# Designing a minibinder for a cupin domain

The target is the cupin type-2 domain of 1-hydroxy-2-naphthoate 1,2-dioxygenase from Nocardioides sp.

Target sequence: VQRLAPGFDGKSHRRSSSAITYVISGSGTMVTEDETITFNRGDVISLPNWTNFRWTNDSEIEPVLLF

Starting binder: SNYEYAMAEFLGDIAYYEGDMKDEEAKKLLIEIVKNLGRIYEKYEGGEDKYYKKFLKDAYNAMKDVKKEAKDKKLIKAIDNLMKKAKKKMKEAN

Modelled complex:
């Protein structure tokens, strides 16, 4: 389980393999080179291999929890 | 905890299968399984081990239900592998 603190704006990184993430709670974005994807509680985010991405949490009060 | 490790294994397996899958309907069904696993994870207080066997039973049944909609042979095999893993873990939890 990964926690994004309120106001979190992460560093970009790249995966060589695909991954799937489930949003347990909170809302935020996944930022790639091509687009910004908004996510909410209950969403599933599929991360293709070889994609640069970063997580953000623009909330001032609520953390984001990702699995 | 065993609950969280099992959840992580299921998600990792599904990510692998989804990344190797070309059929878009099959990919959507794999994502549906992930959504169902997420709801089951939340149902049992976010992964407390006292619910481990209940989690595994519900996960198995959710996979079985999605399998009924599957038409792609590669997807069916992937779901069968997930179901076998869930059943093996249920036996180990006894």
């Amino acid at each position: 389980v990964q926690r994004l603190a309120p106001g979190f704006d992460g560093k970009s990184h790249r995966r060589s393999s695909s991954a799937i993430t489930y949003v347990i709670s909170g809302s935020g974005t996944m930022v790639t080179e091509d687009e910004t994807i908004t996510f909410n509680r209950g969403d599933v985010i599929s991360l293709p291999n070889w994609t640069n991405f970063r997580w953000t949490n623009d909330s001032e009060i609520e953390p984001v929890l990702l699995f | 905890s065993n609950y969280e490790y099992a959840m992580a294994e299921f998600l990792g397996d599904i990510a692998y299968y989804e990344g190797d899958m070309k059929d878009e309907e099959a990919k959507k069904l794999l994502i549906e399984i992930v959504k169902n696993l997420g709801r089951i994870y939340e149902k049992y207080e976010g992964g407390e081990d006292k619910y481990y066997k209940k989690f595994l039973k519900d996960a198995y049944n959710a996979m079985k239900d999605v399998k009924k909609e599957a038409k792609d042979k590669k997807l069916i095999k992937a779901i069968d592998n997930l179901m076998k893993k869930a059943k093996k873990k249920m036996k180990e939890a006894n």

All structures and binding outcomes here are computed predictions, not measurements.

## The binder's helices against target Ile20 and Val44

Round 1. Would discarding the binder variant with M7F and E18H mean missing a better predicted binder?

Result: No, predicted binding declines. On binder helix 1, Phe7 rests against target Phe67 as methionine did. His18 trades glutamate's hydrogen bond to target Ser46 for packing on target Ile20, which binder Ile14 stops touching. Those losses may matter, but neither mutation is tested alone. The starting design remains the running best.

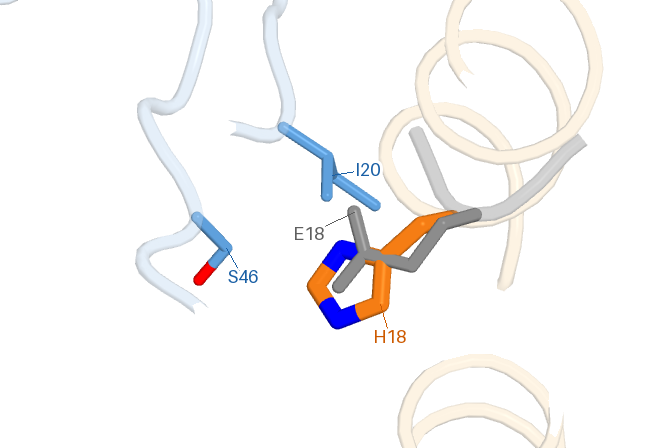
E18H beside target Ile20 and Ser46, with the old side chain gray, the new one orange and target residues blue. Here and below, any dashes link polar atoms that lie close in one sampled model; only those that persist from model to model count as bonds in the text.

Round 2. With E18H, V34A and F55Y, is the binder expected to hold the target as well as before?

Result: Yes, and slightly better. His18 only grazes target Ser46, losing the hydrogen bond. On helix 2, the smaller Ala34 keeps target Val44 but no longer reaches target Ile20, while position 55 on helix 3 has no steady contact either way. These contacts do not explain the gain. All three mutations enter the running best.

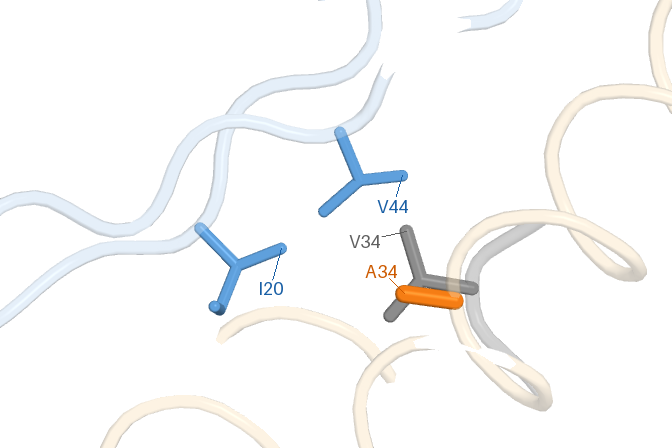
V34A with target Ile20 and Val44.

Round 3. Rate E24K with D49E for predicted binding: helps, hurts or neutral?

Result: Neutral. Neither the charge reversal on helix 2 nor the longer acid on helix 3 involves a steady target contact, which may be why little changes. Neither is kept.

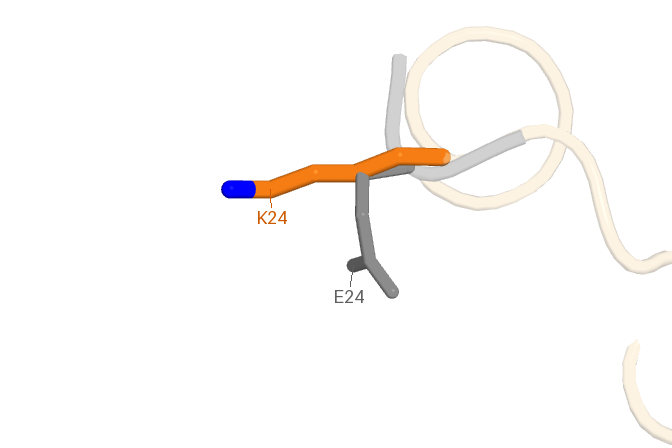
E24K, with no target residue near enough to draw.

Round 4. Do A34V and Y41F reduce the binder's predicted affinity?

Result: Yes, they reduce it. Binder Val34 and His18 both pick up target Ile20, and Phe41 on helix 2 meets target Ile24 and Phe67 as tyrosine did. Binder Glu4, however, loses its packing on target Phe67. That loss or the missing tyrosine hydroxyl could contribute, and added contacts evidently need not improve a design. The running best stands.

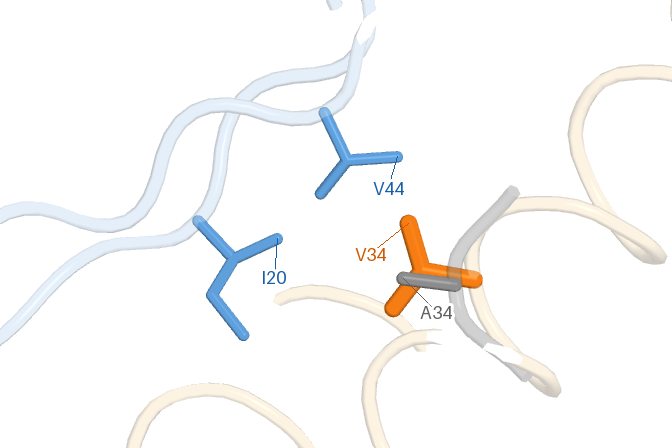
A34V with target Ile20 and Val44.

## Helix 1 beside target Phe67

Round 5. Do M7L and G12A strengthen or weaken the modelled complex?

Result: They weaken it. In the running best, Met7 reaches both Tyr22 and Phe67 of the target, whereas the shorter, branched leucine touches only Phe67. Lost reach is a plausible cause, though an effect of Ala12 cannot be excluded, even with no steady contact before or after. Both are set aside.

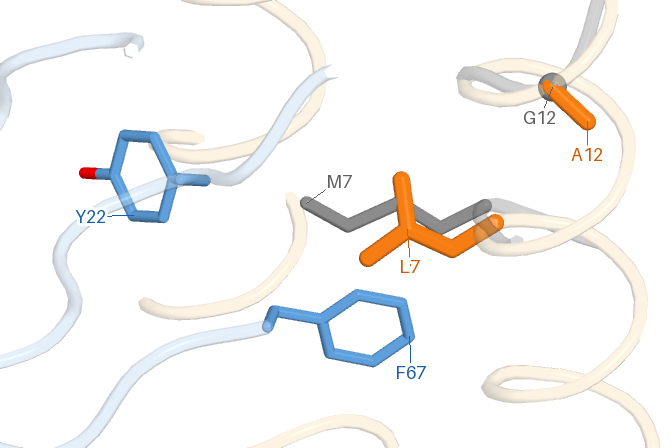
M7L and G12A with target Tyr22 and Phe67.

Round 6. Would discarding the variant with E4Y, M7F and G12D mean missing a better predicted binder?

Result: Yes, keep it; it is predicted to bind better. Tyr4 retains the contact with target Phe67 and adds a hydrogen bond to the backbone of target Val1. Phe7 spans target Tyr22 and Phe67 as methionine did. Position 12 stays off the interface, and binder Tyr41 loses target Ile24.

Aromatic rings may suit this aromatic patch, but no single mutation can take the credit, and M7F also belonged to the weaker variant of round 1. All three join the running best.

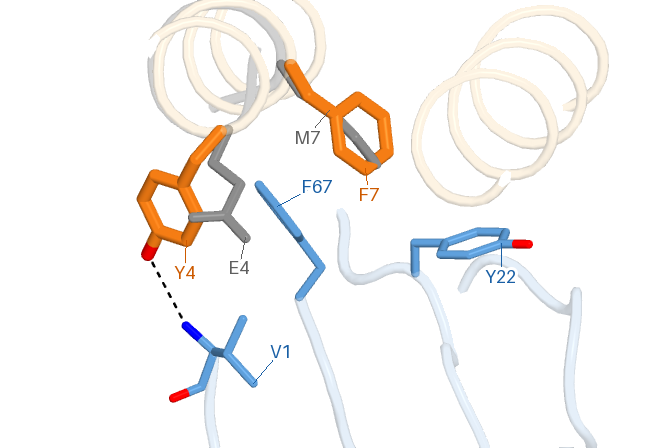
M7F and E4Y with target Val1, Tyr22 and Phe67.

## The interface rim and the aromatic patch

Round 7. With D20Q, N36L and E45M, is the binder expected to hold on as well as before?

Result: Yes, about as well. Met45 on helix 2 gains a contact with target Ile24, as does binder Glu42, while positions 20 and 36 stay uninvolved. Two hydrogen bonds disappear: binder Tyr4 to target Val1, and the backbone of binder Ala15 to target Ser18. Gains and losses may cancel, and nothing is carried forward.

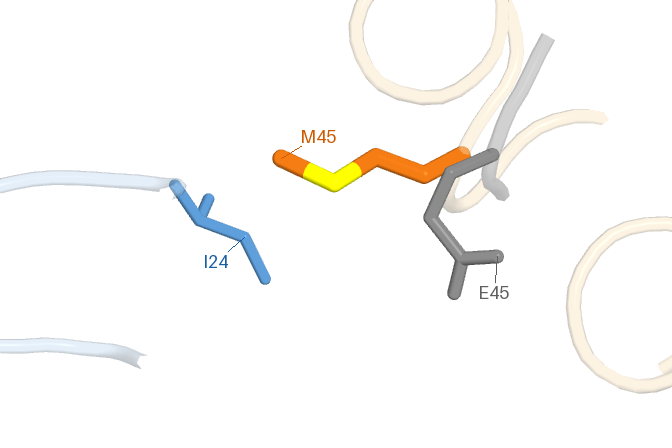
E45M with target Ile24.

Round 8. Are N36L, G47M and E48P together predicted to help, hurt or be neutral?

Result: Neutral. Position 36 lies on binder helix 2, and positions 47 and 48 in the following loop. None engages the target steadily with either side chain, and the running best is unchanged.

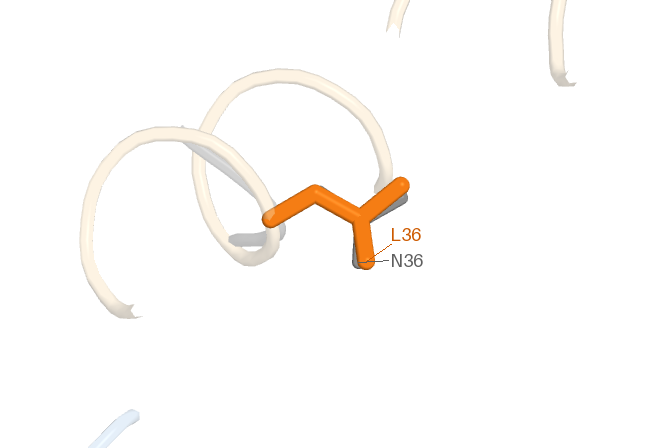
N36L, with no target residue close enough to show.

Round 9. Do F7L, M21E and Y41L lower the computed affinity?

Result: Yes, greatly. Previously binder Phe7 lay against target Tyr22 and Phe67, binder Tyr41 also met Phe67, and Met21 in a binder loop had no steady contact. The variant cannot be placed reliably on the target, so its contacts are unknown. Removing two rings from the aromatic patch is a plausible cause. The mutations are dropped.

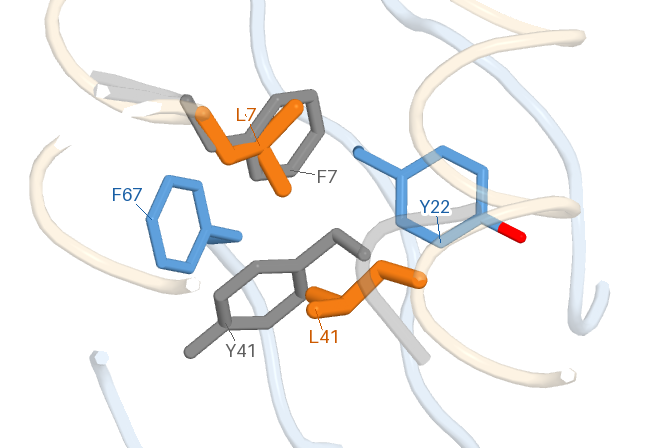
F7L and Y41L with target Tyr22 and Phe67.

Round 10. Do Y4E, F7M and Y41F make the predicted complex stronger or weaker?

Result: Weaker. All three positions still touch target Phe67, and Phe41 adds target Ile24. However, Glu4 lacks the hydrogen bond to target Val1, Met7 misses target Tyr22, and binder Ala8 leaves target Phe67. This fits a preference for rings at positions 4 and 7, although Y41F may share the blame. None is retained.

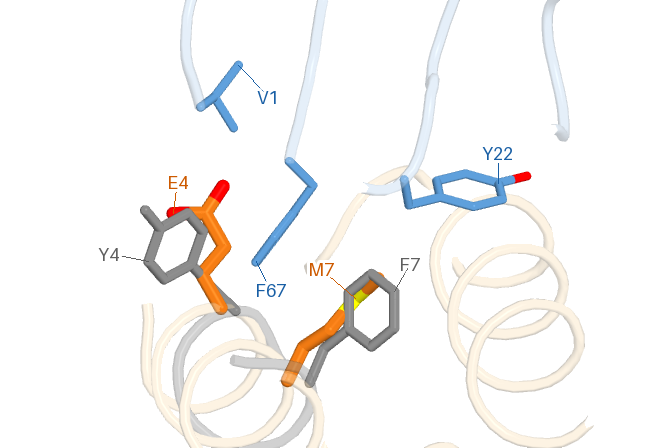
Y4E and F7M with target Val1, Tyr22 and Phe67.

Round 11. Would passing over E45M with G47M mean missing a better predicted binder?

Result: Yes, though the predicted gain is slight. Neither position, on helix 2 or in the adjoining loop, contacts the target steadily before or after, so the contacts offer no explanation. Each mutation appeared earlier in a neutral combination. Both now enter the running best.

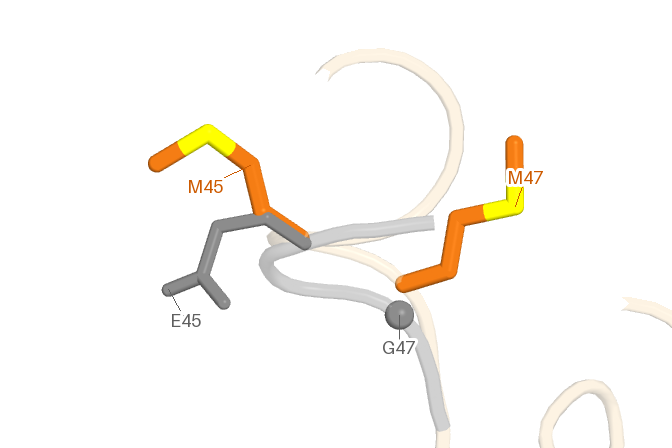
E45M and G47M, with no target residue near enough to draw.

## The binder's face on the target's strands

Round 12. With Y4E, D13E and A34M, does the modelled binder still hold on as well?

Result: No, it is predicted to hold far less well. In the running best, Tyr4 meets target Phe67, Ala34 sits against target Val44, and Asp13 has no steady partner. No dependable arrangement emerges for the variant. Methionine may be too long for the space alanine fills, and losing the Tyr4 ring may add to the cost. The running best stays.

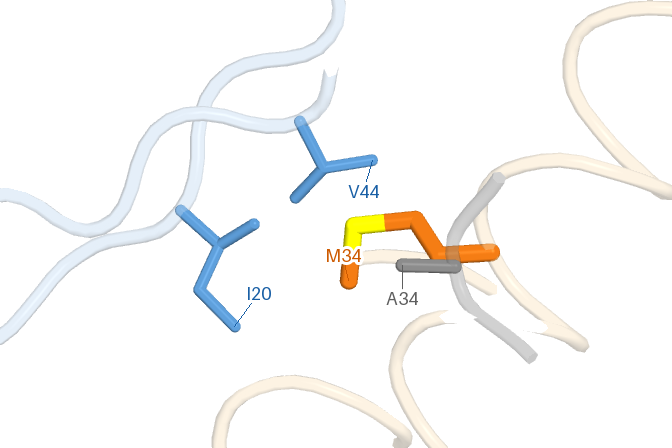
A34M with target Ile20 and Val44.

Round 13. Rate A8V with K35Y for computed binding: helps, hurts or neutral?

Result: Hurts, by a wide margin. Binder Ala8 was tucked against target Phe67, and binder Lys35 lay on target Val44. A branched valine or a rigid ring might crowd these sites, but the variant's placement is too uncertain to tell. Neither is kept.

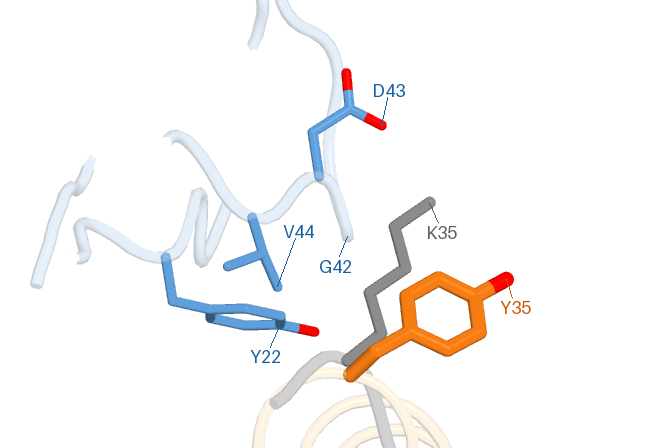
K35Y with target Tyr22, Gly42, Asp43 and Val44.

Round 14. Do N36Y and D49E reduce the expected affinity?

Result: No, they leave it about as it is. Both binder positions remain without steady target contacts, as in earlier rounds. Binder Tyr4 gains packing on target Val1 without evident benefit, and the mutations are not carried forward.

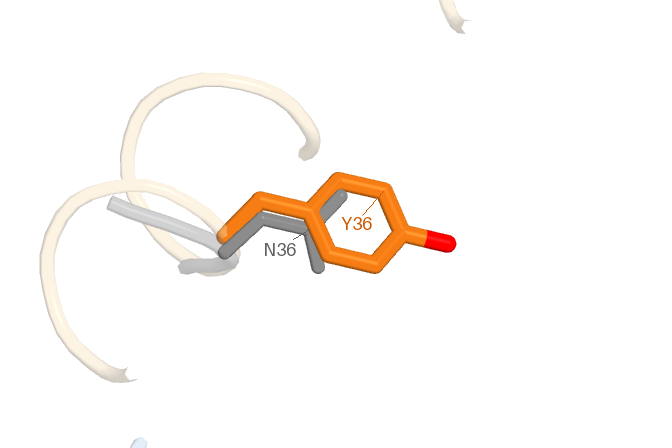
N36Y, with no target residue close enough to show.

Round 15. Do F7L, I31W and E42F strengthen or weaken the modelled complex?

Result: They weaken it severely. Binder Phe7 bridged target Tyr22 and Phe67, and binder Ile31 touched target Val44. Glu42 on helix 2 packed against target Tyr22, hydrogen-bonded to it and formed a salt bridge with target Arg41. Phenylalanine can supply neither polar interaction, and tryptophan is much bulkier than isoleucine. With no trustworthy structure for the variant, these remain possible causes. All three are dropped.

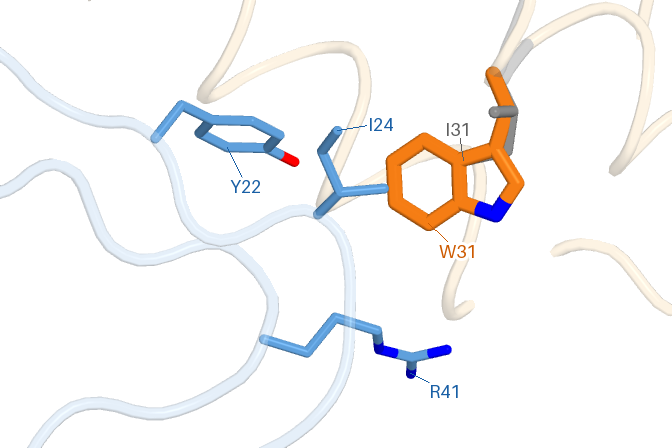
I31W, with the old binder laid onto the new pose, beside target Tyr22, Ile24 and Arg41.

Round 16. Would discarding L11W with E42D mean missing a better predicted binder?

Result: No, drop it; predicted binding falls steeply. On helix 1, Leu11 touched only target Phe67. Tryptophan also reaches target Ile20, Thr21, Tyr22 and Val44, and hydrogen-bonds to the Ile20 backbone. Binder Tyr4 picks up target Val1, and the backbone of binder Gly38 hydrogen-bonds to target Tyr22.

The shorter Asp42 keeps the salt bridge to target Arg41 but loses target Tyr22. Binder Ala15, Ile31 and Tyr41 also part from target Ala19, Val44 and Phe67, respectively. The large indole may win its contacts by displacing its neighbours, though its effect cannot be separated from that of E42D.

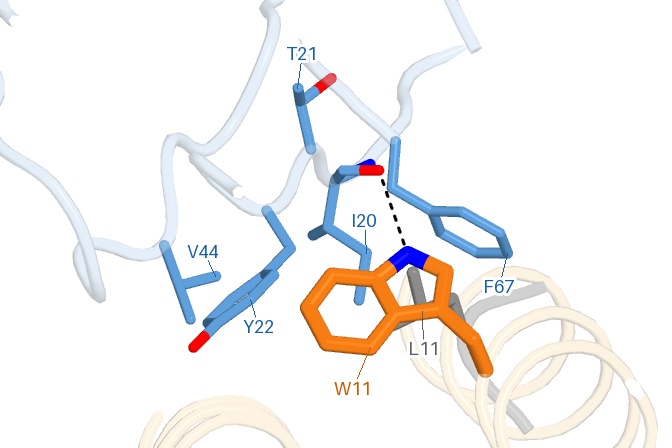
L11W with target Ile20, Thr21, Tyr22, Val44 and Phe67.

Round 17. With A34M, G38M and Y41M, is the binder expected to hold the target as well as before?

Result: No, far less well. Along helix 2, Ala34 met target Val44, Gly38 just brushed target Tyr22, and Tyr41 rested on target Phe67. The new contacts cannot be assigned with confidence. Two long side chains in place of tiny ones may push the helix away, while the third mutation removes a ring. None is adopted.

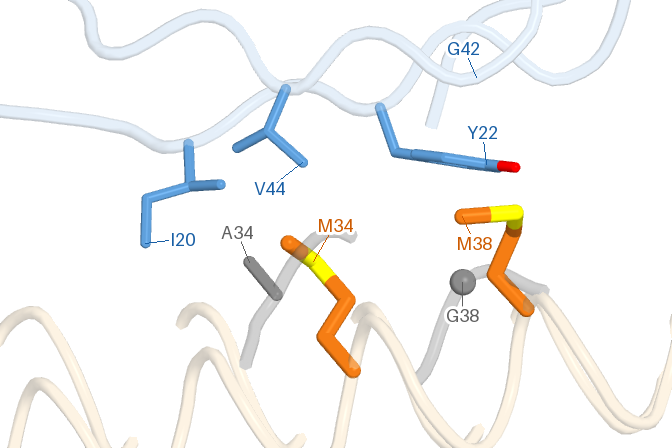
A34M and G38M with target Ile20, Tyr22, Gly42 and Val44.

Round 18. Are A15V, G38M and E42Y together predicted to help, hurt or be neutral?

Result: They hurt greatly. Binder Ala15 nestled against target Ala19 and Ile20, binder Gly38 skimmed target Tyr22, and binder Glu42 linked target Tyr22 and Arg41. The variant has no reliable bound position. Crowding at the two small residues and loss of the negative charge are both plausible causes. The running best is unchanged.

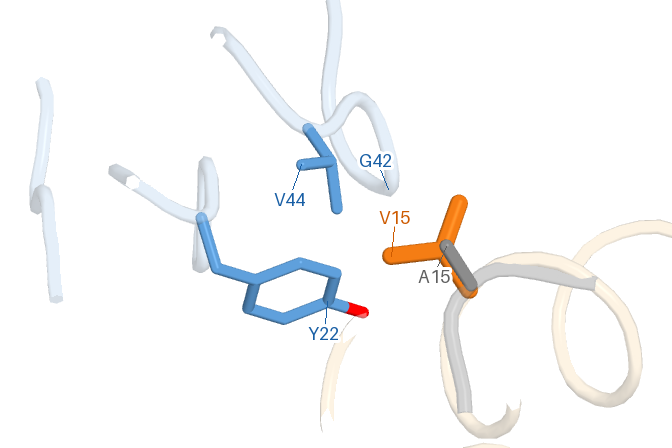
A15V, with the old binder laid onto the new pose, beside target Tyr22, Gly42 and Val44.

## The whole interface

The overall best design comes from round 11 and carries E4Y, M7F, G12D, E18H, V34A, E45M, G47M and F55Y. It is predicted to bind far better than the start, with moderate confidence in its modelled interface.

Final binder: SNYYYAFAEFLDDIAYYHGDMKDEEAKKLLIEIAKNLGRIYEKYMGMEDKYYKKYLKDAYNAMKDVKKEAKDKKLIKAIDNLMKKAKKKMKEAN

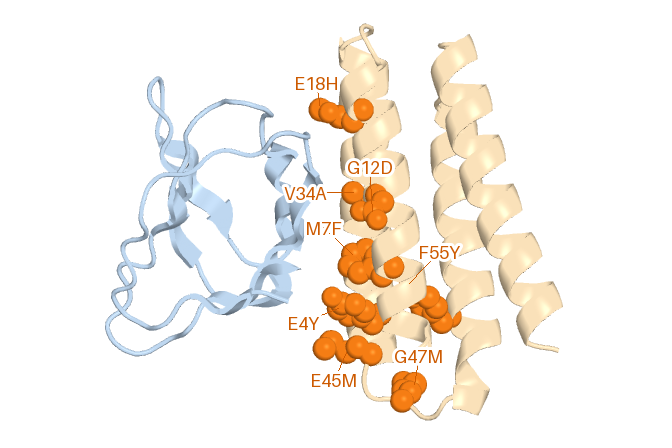
The final complex, with the target pale blue, the binder pale orange and side chains that differ from the start as orange spheres.

The predictions favor a largely hydrophobic face formed by two helices. Around target Phe67, they favor binder rings at Tyr4, Phe7 and Tyr41, alongside Ala8 and Leu11, with Phe7 also reaching target Tyr22. Binder Ala15 and His18 cover target Ile20, while binder Ile31, Ala34 and Lys35 gather around target Val44. At binder position 42, glutamate offers both the charge for target Arg41 and the reach for target Tyr22.

The predictions disfavor combinations that enlarge binder positions 8, 11, 15, 31, 34, 35 or 38, remove the interface rings, or replace Tyr41 or Glu42. Changes away from the contact face matter little on their own. Because every round combines mutations, these preferences are inferred from groups of changes and remain tentative for any single position.